# An antibody Fv against an HMA domain-containing protein from Pseudomonadota

## The two sequences

The target was an HMA domain-containing protein from Pseudomonadota; the sequence may be one domain of it. The binder was an antibody Fv, one heavy and one light variable domain. Everything here, structures and binding effects alike, was predicted by computation; nothing was measured. Residues are numbered sequentially along each chain.

Target sequence: MPTTTLVITGMQSDDCLRTVMNAIQDLPCIGYVDVSMTTGEATIEHTPMVSEGDIRAAIEGAGFPTK

Starting design: VH: QVQLVQSGAEVKKPGSSVKVSCKASGGSVSDEEIGWVRQAPGQGLEWVGSVFLFFDKINYARKFQGRVTITADKSSNIAYMELTSLRFEDTAVYYCARQKMFRVPDSGGGPSSFLNVWGQGTTVTVSS VL: QSALTQPPSASGSPGQSVTISCTGTYNDVGDYDTVSWYQQHAGKVPKLMIFEVSLRSSGVPDRFSGSKSGNTASLTVSGLQAEDEADYYCSSTDTNTERIVFGGGTKLTVL

Predicted complex (target, then binder):
Amino acid sequence: MPTTTLVITGMQSDDCLRTVMNAIQDLPCIGYVDVSMTTGEATIEHTPMVSEGDIRAAIEGAGFPTK
Amino acid sequence: QVQLVQSGAEVKKPGSSVKVSCKASGGSVSDEEIGWVRQAPGQGLEWVGSVFLFFDKINYARKFQGRVTITADKSSNIAYMELTSLRFEDTAVYYCARQKMFRVPDSGGGPSSFLNVWGQGTTVTVSS
Amino acid sequence: QSALTQPPSASGSPGQSVTISCTGTYNDVGDYDTVSWYQQHAGKVPKLMIFEVSLRSSGVPDRFSGSKSGNTASLTVSGLQAEDEADYYCSSTDTNTERIVFGGGTKLTVL
């Protein structure tokens, strides 16, 4: 099962979390999304039709660097 | 962006079956979870079930277990909901929708699903 | 029976705030921990307003807010406007079965 694990930095408010989660929800091919605002840890289950790079680009495009 | 377009209205007799189609465009039906929700006239929303073809995930509301079959066909890019042994109370608008499942552990909640892209609805009327 | 209970109606005057409740009950099939909210105008398809208790979907005005205390989730509509007149549904997910349940709906009337 394709799974991307990454760390989202710079989320400091509920507005930041909302922006990130809306960016991820707009991506195709996402099955399950687990995001901690406290640690920035994200686990995203997806199909192979979307890549780790696509996911990072969506989050970074919303203004939040990833590790 | 995924769009969902449903088949046209159906008039059915009690005891028969109906199969409603939901065609995806701007994405693949196999790479999305497609949920089904119905709404009887003047009534509330009622979740029927869902399919996520890529993950072989099919789920039905307890009320519909045994009467509903939800499927998706990758080659045509269409999801289907078939309801059998129709009764008058099955008269409703049937919606398909893209379903997502998210979790934010900080809030203390478990995973939850929501429906963020909706088809236009298919009216099914069961009458004698 | 729905595991989520909403008042059947609510009302307010333009510019005021209205809060719609959604109360869950524990049952044998699992917990209903998080709530989403949908708006449905008469004759229209439902629209996701809030997910994960409090996160507004894209394009939803910030006068819509969600919260939860104990088994009760709340949708608050502040600065009430005529176009807010609609039916509002909460929904949640059984964490064990992943089945979705909707509340019975609340008809919001703007006076």

## The site

The modelled site combined a helical face (target L17, R18, M21, N22, Q25), a strand (G31 to S36), and the loops around C29, M37 and T47. The heavy chain covered most of it. Its CDR-H3 ran along the strand, with backbone H-bonds from M101 and R103 to target V33 and V35, while CDR-H1 and CDR-H2 sat over the loops near C29 and T47. The light chain met the helix through F51 and CDR-L2.

Mutations were tried on the running best, the best design so far by predicted binding.

## CDR-H3 and CDR-H2 over the strand and loops

The first design carried heavy K100->R + P111->L, both in CDR-H3. K100 had used its side chain to H-bond the backbone of target L27, and P111 had rested against target Y32. Basically, the pair was predicted to push binding upward, and it became the running best. R100 reached the backbone of Q25, L27 and I30 and also touched the I30 side chain; L111 stayed on Y32. Arginine keeps lysine's positive charge and offers more H-bonding groups, which probably helped, though the pair was never split. A salt bridge from heavy R103 to target D34 disappeared in this model.

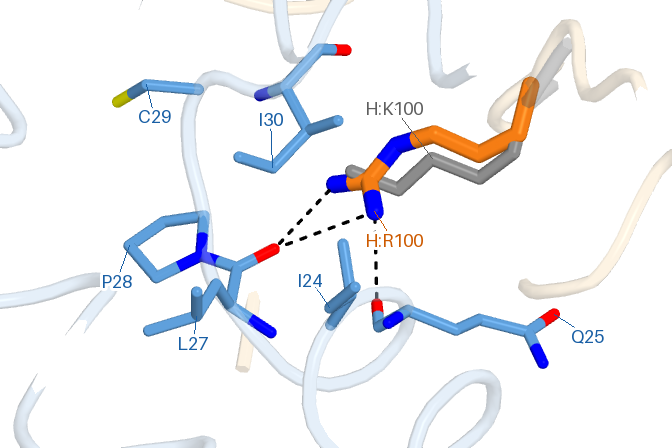
Heavy K100->R near target Q25, L27 and I30, with the old side chain in gray, the new one in orange and the target's residues in blue. These views use one predicted model apiece and draw its polar contacts as dashes; a bond that most other predictions lack is treated as absent in the text.

Next came heavy F52->S in CDR-H2. The phenylalanine had lain against target I30, G31 and T47. Computed F52->S vs. the running best came out negative for binding, so F52 stayed. S52 made no lasting contact with the target, and heavy F55 picking up G31 did not make up for it. The likely reason is size and polarity: serine is too small and too polar to replace an aromatic ring here.

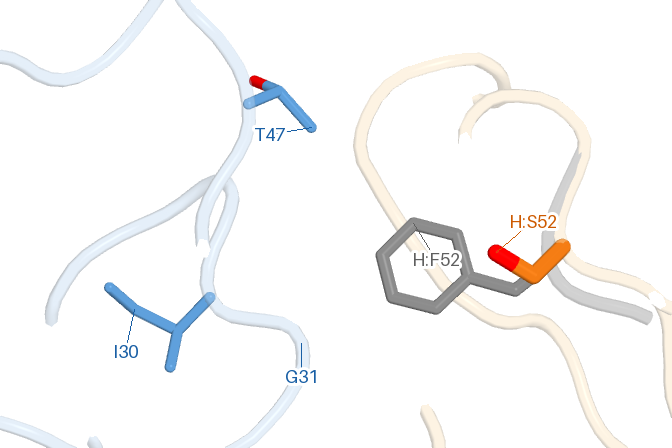
Heavy F52->S beside target I30, G31 and T47.

## CDR-H3 and CDR-L2 at the two ends of the site

Heavy D106->N + light R56->G changed both chains at once. Heavy D106, in CDR-H3, had H-bonded the side chains of target S36 and T38 and the backbone of M37 and T38. Light R56, in CDR-L2, had lain along target R18 despite their like charges, while its backbone H-bonded N22. Computationally, the binder carrying both mutations bound far less favorably than the running best, and neither was kept. N106 kept only slight contact with S36, M37 and T38. G56 still made its backbone H-bond to N22 and added one to R18. Losing the negative charge at 106 may have cost the H-bonds there, but this design could not separate the two mutations.

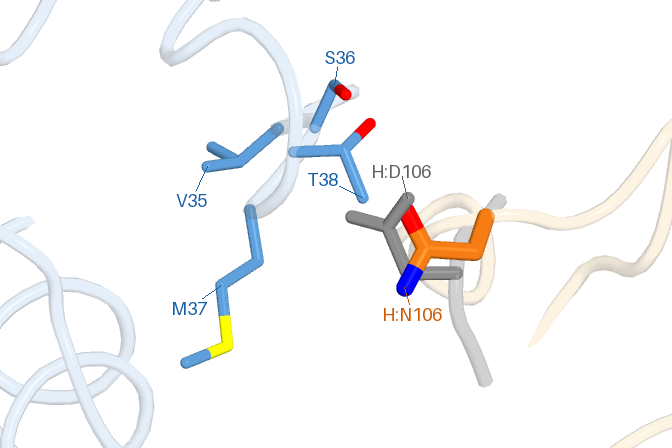
Heavy D106->N beside target V35, S36, M37 and T38.

The light chain then received S57->P in CDR-L2, where the serine had come only marginally close to target N22 and Q25. Binding-wise, the S57->P variant was predicted to be improved, and it became the running best. The contacts do not explain this. P57 had only slight contact with R18 and N22, and neighboring light F51 and S58 lost their contacts with N22.

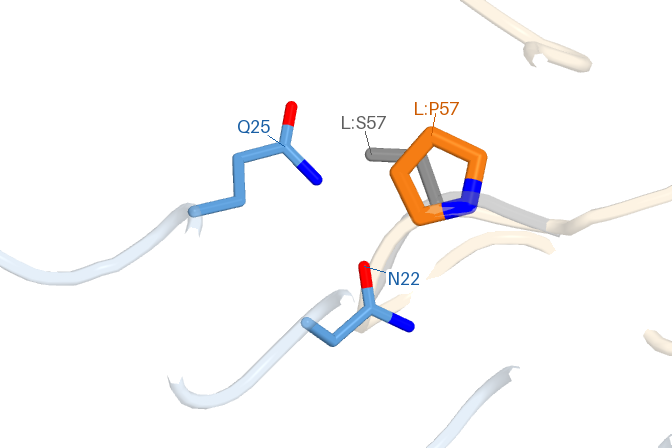
Light S57->P near target N22 and Q25.

One position along, light S58->H was tested. In the running best, S58 made only faint contact with target N22 and D26. Carrying S58->H, the binder was predicted to form an interaction with the target that matched that of the running best, so S58 was retained. H58 rested on N22 and H-bonded D26. These new polar contacts at the edge of the site apparently added little.

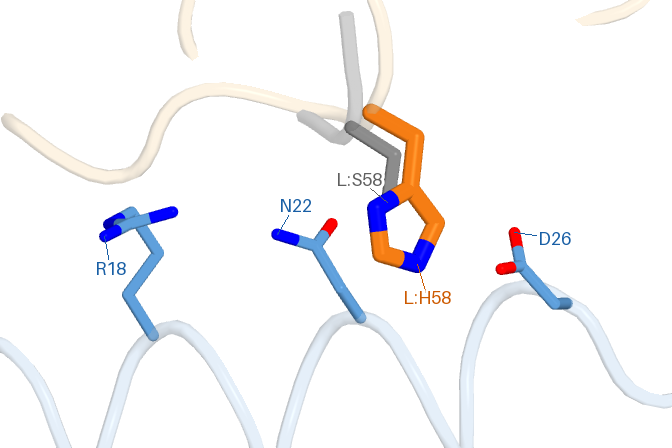
Light S58->H beside target R18, N22 and D26.

## CDR-H1, CDR-L2 and the base of CDR-H3

Heavy D31->R + light L55->N paired a CDR-H1 mutation with one in CDR-L2. Heavy D31 had H-bonded target T47 and touched C29 and M49; light L55 had covered R18 and M21. The pair was predicted to weaken binding to the target greatly, and the running best did not change. Neither new side chain was placed reliably, so their contacts cannot be read. The mutations reversed a charge at 31 and put a polar group in place of a greasy one at 55; either could have hurt, and the design does not say which did.

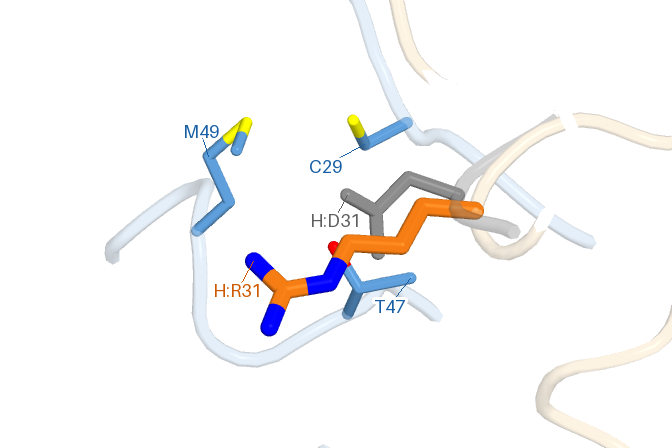
Heavy D31->R beside target C29, T47 and M49.

Heavy F114->M sat near the end of CDR-H3, where the phenylalanine had rested on target Q25. Basically, F114->M was predicted to push binding upward, and it was carried forward. M114 still covered Q25, now joined there by heavy R100, and light F51 regained N22. In exchange, heavy N116 lost its H-bond to Q25, M101 moved off Y32, and F102 moved off Q25. Methionine is hydrophobic without being aromatic, so a ring seems unnecessary here, but the mixed contact changes do not show why binding improved.

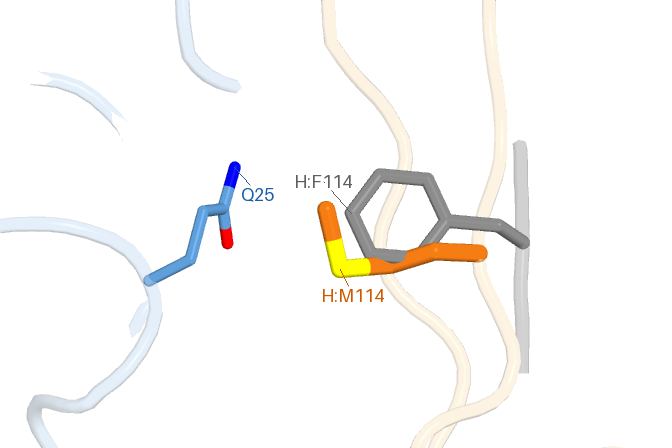
Heavy F114->M against target Q25.

Heavy R98->E + R103->E replaced two CDR-H3 arginines. R98 had H-bonded the backbone of target Q25. R103 had lain on Y32 and formed a salt bridge with D34, while its backbone paired with V33 and V35. Computed R98->E + R103->E vs. the running best was strongly negative for binding, and both arginines stayed. Neither glutamate had a trustworthy position in the model. The plainest inference is charge: a glutamate at 103 would bring a negative group toward the negative D34. How much each mutation contributed is unknown.

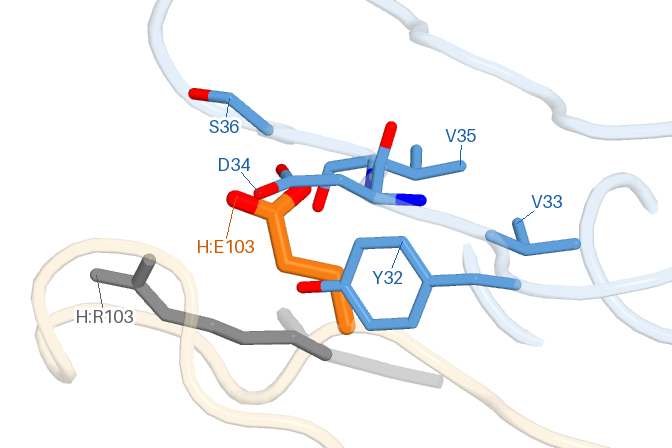
Heavy R103->E, laid onto the earlier design's pose, beside target Y32, V33, D34, V35 and S36.

Heavy E32->F + light P57->L again changed both chains. Heavy E32, in CDR-H1, had H-bonded the backbone of target C29, while light P57 had only grazed N22. Computationally, the binder carrying both bound much less favorably than the running best, which stood. F32 found no stable partner on the target, whereas L57 lay on Q25 and light S58 regained its H-bonds to N22. Elsewhere, heavy R98 lost its H-bond to the Q25 backbone and heavy F55 left H46. Phenylalanine's side chain cannot H-bond as glutamate's did, a likely part of the loss, although P57->L was not tested alone.

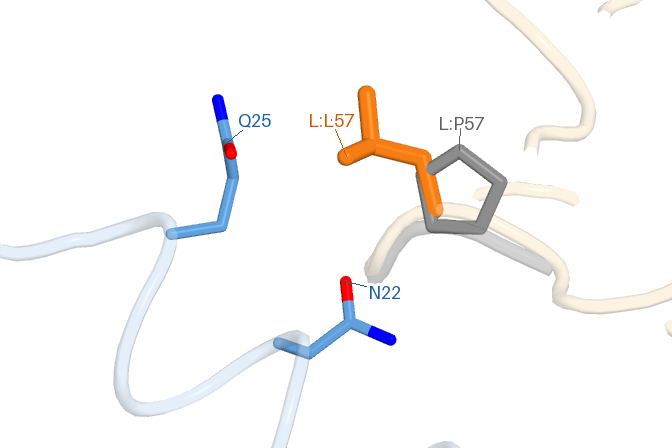
Light P57->L near target N22 and Q25.

## CDR-L2 on the helix, CDR-H3 on the strand

Light R56->W removed the positive charge lying near target R18. R56 had also touched R18 and made a backbone H-bond to N22. Binding-wise, the R56->W variant was predicted to be unchanged, so R56 stayed. W56 still rested on R18, and its backbone H-bonded both R18 and N22, while light F51 lost N22. The like charges at this spot seem to have cost little, since removing them brought no gain.

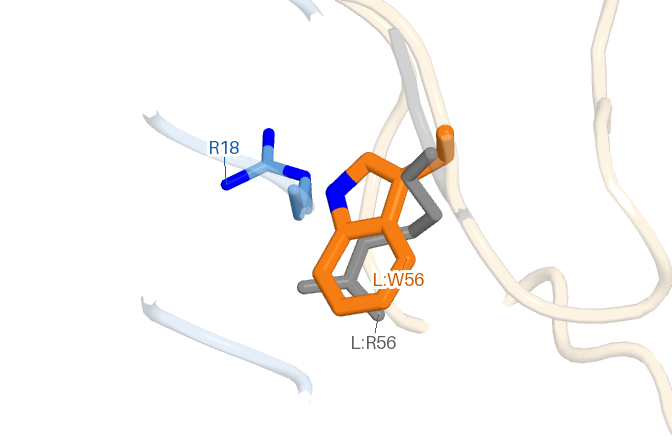
Light R56->W against target R18.

Heavy D106->I tested position 106 by itself. The aspartate was still H-bonding target S36, M37 and T38. Carrying D106->I, the binder was predicted to form an interaction with the target that was weaker than that of the running best, and D106 was kept. I106 left those three residues and lay on L17 instead. Isoleucine's side chain cannot H-bond, so the polar contacts went unreplaced, the probable reason for the loss.

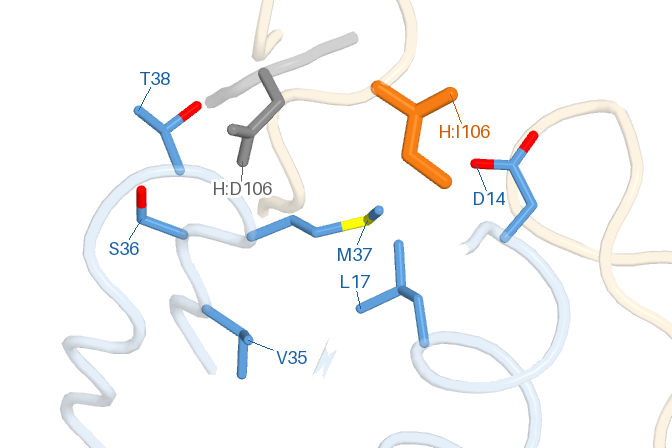
Heavy D106->I beside target D14, L17, S36, M37 and T38.

Heavy R100->P returned to the arginine gained earlier. R100 was H-bonding the backbone of target Q25, L27 and I30 as well as the Q25 side chain. R100->P was predicted to weaken binding to the target sharply, and the arginine remained. P100 could not be placed with any certainty, but proline has neither the charge nor the H-bonding groups of arginine, which probably accounts for much of the drop.

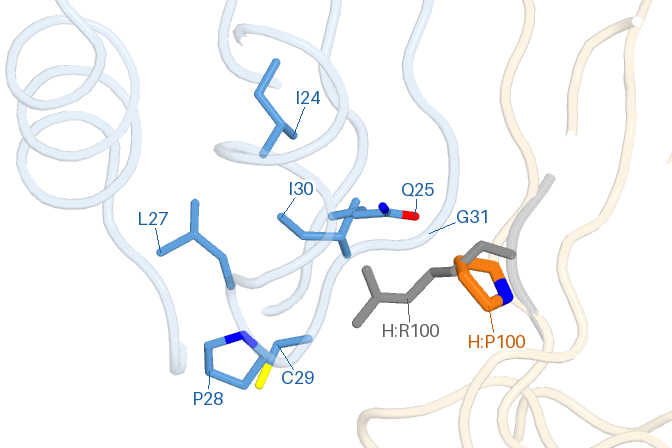
Heavy R100->P near target Q25, L27, C29 and I30.

Light L55->E tested position 55 alone. L55 had covered target L17 and R18. Basically, L55->E was predicted to push binding downward, and L55 stayed. E55 kept R18 but lost L17, and heavy P105 came off S36. A charged side chain is a poor partner for a leucine, and being close to the positive R18 evidently did not compensate.

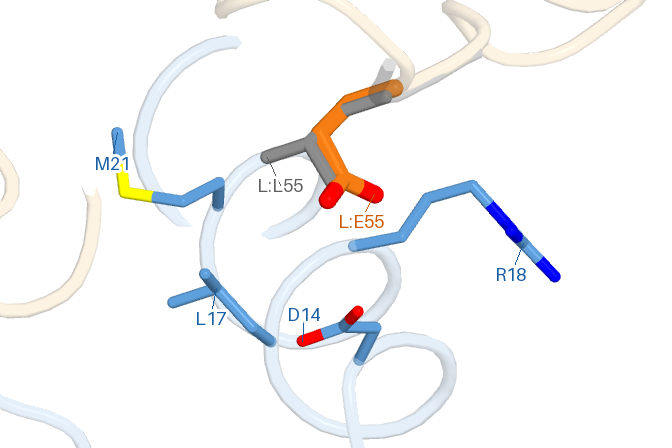
Light L55->E beside target D14, L17, R18 and M21.

Light P57->R put a long, charged side chain where the proline had only skimmed target N22. Computed P57->R vs. the running best was flat for binding, so P57 remained. R57 H-bonded N22 and formed a salt bridge with D26, and light S58 regained its H-bonds to N22. Heavy R103, however, lost its salt bridge with D34. The gains and the loss may have offset each other.

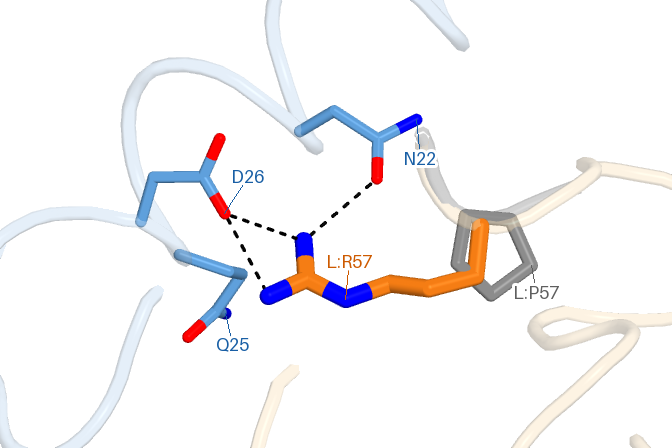
Light P57->R beside target N22, Q25 and D26.

Light S58->T kept the hydroxyl and added a methyl group. S58 had stayed only loosely near target N22 and D26. Computationally, the binder carrying S58->T bound comparably to the running best, and the serine was left in place. T58 H-bonded N22 through its backbone and D26 through its side chain. As with histidine, extra polar contacts here brought no predicted gain.

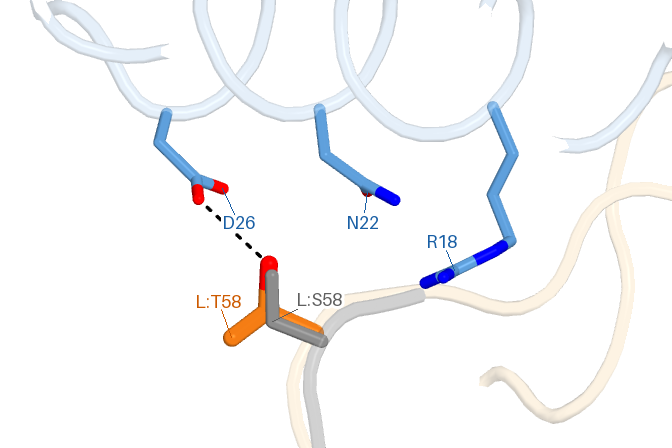
Light S58->T beside target R18, N22 and D26.

## CDR-H2 over the loops

Heavy F55->W + R103->Y joined CDR-H2 to CDR-H3. F55 had touched target M1 and H46; R103 had lain on Y32, bridged to D34 and paired through its backbone with V33 and V35. Binding-wise, the double variant was predicted to be impaired, and the running best held. W55 spread over M1, G31, E45, H46 and T47. Y103 kept the backbone pairing and touched Y32 and D34, but had no salt bridge. Losing the positive charge at 103 may have outweighed the broader tryptophan contact, though the pair leaves this open.

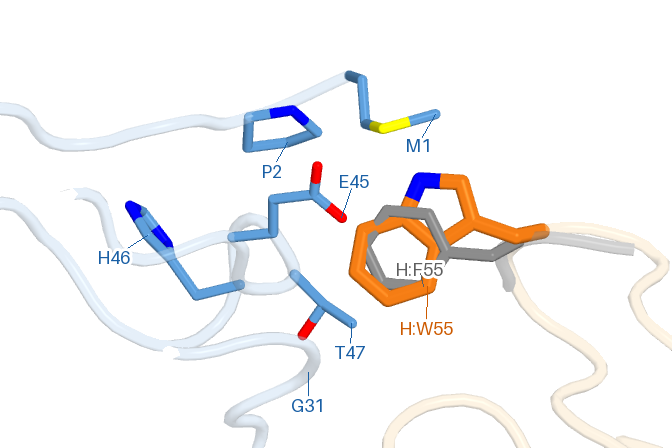
Heavy F55->W over target M1, G31, E45, H46 and T47.

Heavy F54->L shortened a neighboring CDR-H2 side chain. F54 had covered target P2, T47 and P48. Carrying F54->L, the binder was predicted to form an interaction with the target that was far weaker than that of the running best, and F54 stayed. L54 touched only T47. Nearby, heavy D31 lost its H-bond to T47, and F55 came away from H46. Leucine is smaller and has no aromatic ring, so it probably could not fill the space between the two prolines.

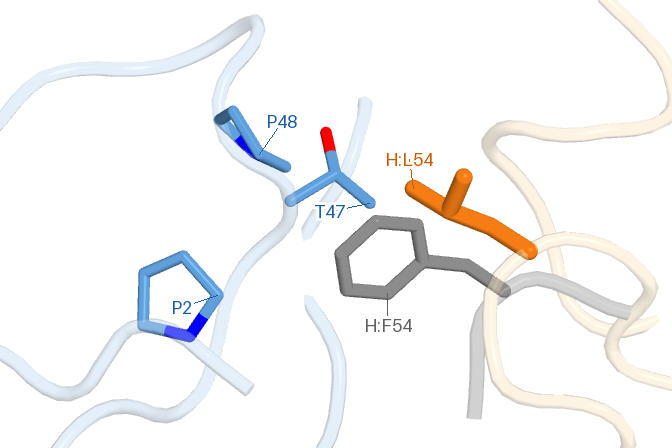
Heavy F54->L beside target P2, T47 and P48.

## The finished design

The best design overall carried heavy K100->R + P111->L + F114->M and light S57->P. It was predicted to bind far better than the starting design, and its interface was modelled with confidence.

Final design: VH: QVQLVQSGAEVKKPGSSVKVSCKASGGSVSDEEIGWVRQAPGQGLEWVGSVFLFFDKINYARKFQGRVTITADKSSNIAYMELTSLRFEDTAVYYCARQRMFRVPDSGGGLSSMLNVWGQGTTVTVSS VL: QSALTQPPSASGSPGQSVTISCTGTYNDVGDYDTVSWYQQHAGKVPKLMIFEVSLRPSGVPDRFSGSKSGNTASLTVSGLQAEDEADYYCSSTDTNTERIVFGGGTKLTVL

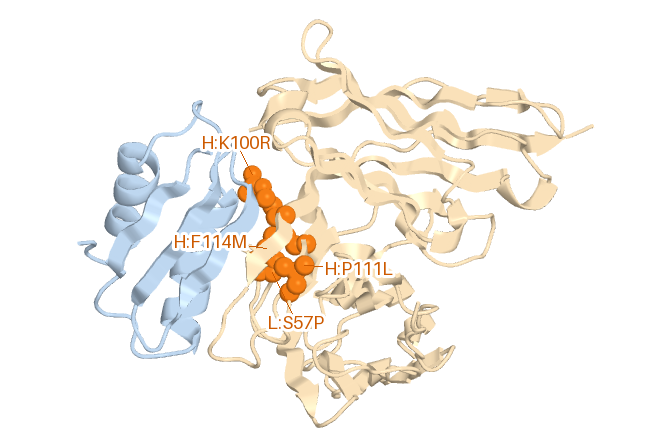
The whole final complex, with the target in pale blue, the binder in pale orange and the side chains that differ from the start as orange spheres.

## What this target wants from a binder

The predictions favored a heavy chain that does most of the work. Over the target's loops, CDR-H2 needed large aromatic side chains: serine at 52 and leucine at 54 both lost predicted binding. At 55, tryptophan reached more of the target but was tried only alongside R103->Y, so its own effect is unknown.

In CDR-H3, position 100 favored arginine, whose side chain can H-bond the exposed backbone around Q25, L27 and I30; proline there was strongly disfavored. Position 106 favored aspartate facing S36, M37 and T38. Isoleucine alone did worse, and asparagine did much worse in a pair. Position 114 needed only a hydrophobic side chain on Q25, with methionine preferred to phenylalanine.

The arginines at 98 and 103 are best kept, and acidic replacements avoided, though they were only changed in pairs. The salt bridge from R103 to D34 should not be overrated, since it also vanished in designs that held steady or improved. In CDR-H1, D31 and E32 likewise look worth keeping for their H-bonds to T47 and the C29 backbone, but neither was tested alone.

On the light chain, position 55 favored a hydrophobic side chain against L17 and R18, and glutamate was a poor substitute. Position 56 tolerated tryptophan as well as arginine. Position 57 favored proline over serine, for reasons the contacts do not show, with arginine equally good. Position 58 accepted serine, histidine or threonine alike. Extra polar contacts at this edge were no reliable route to stronger predicted binding; keeping the aromatic, arginine and aspartate contacts of the heavy chain mattered more.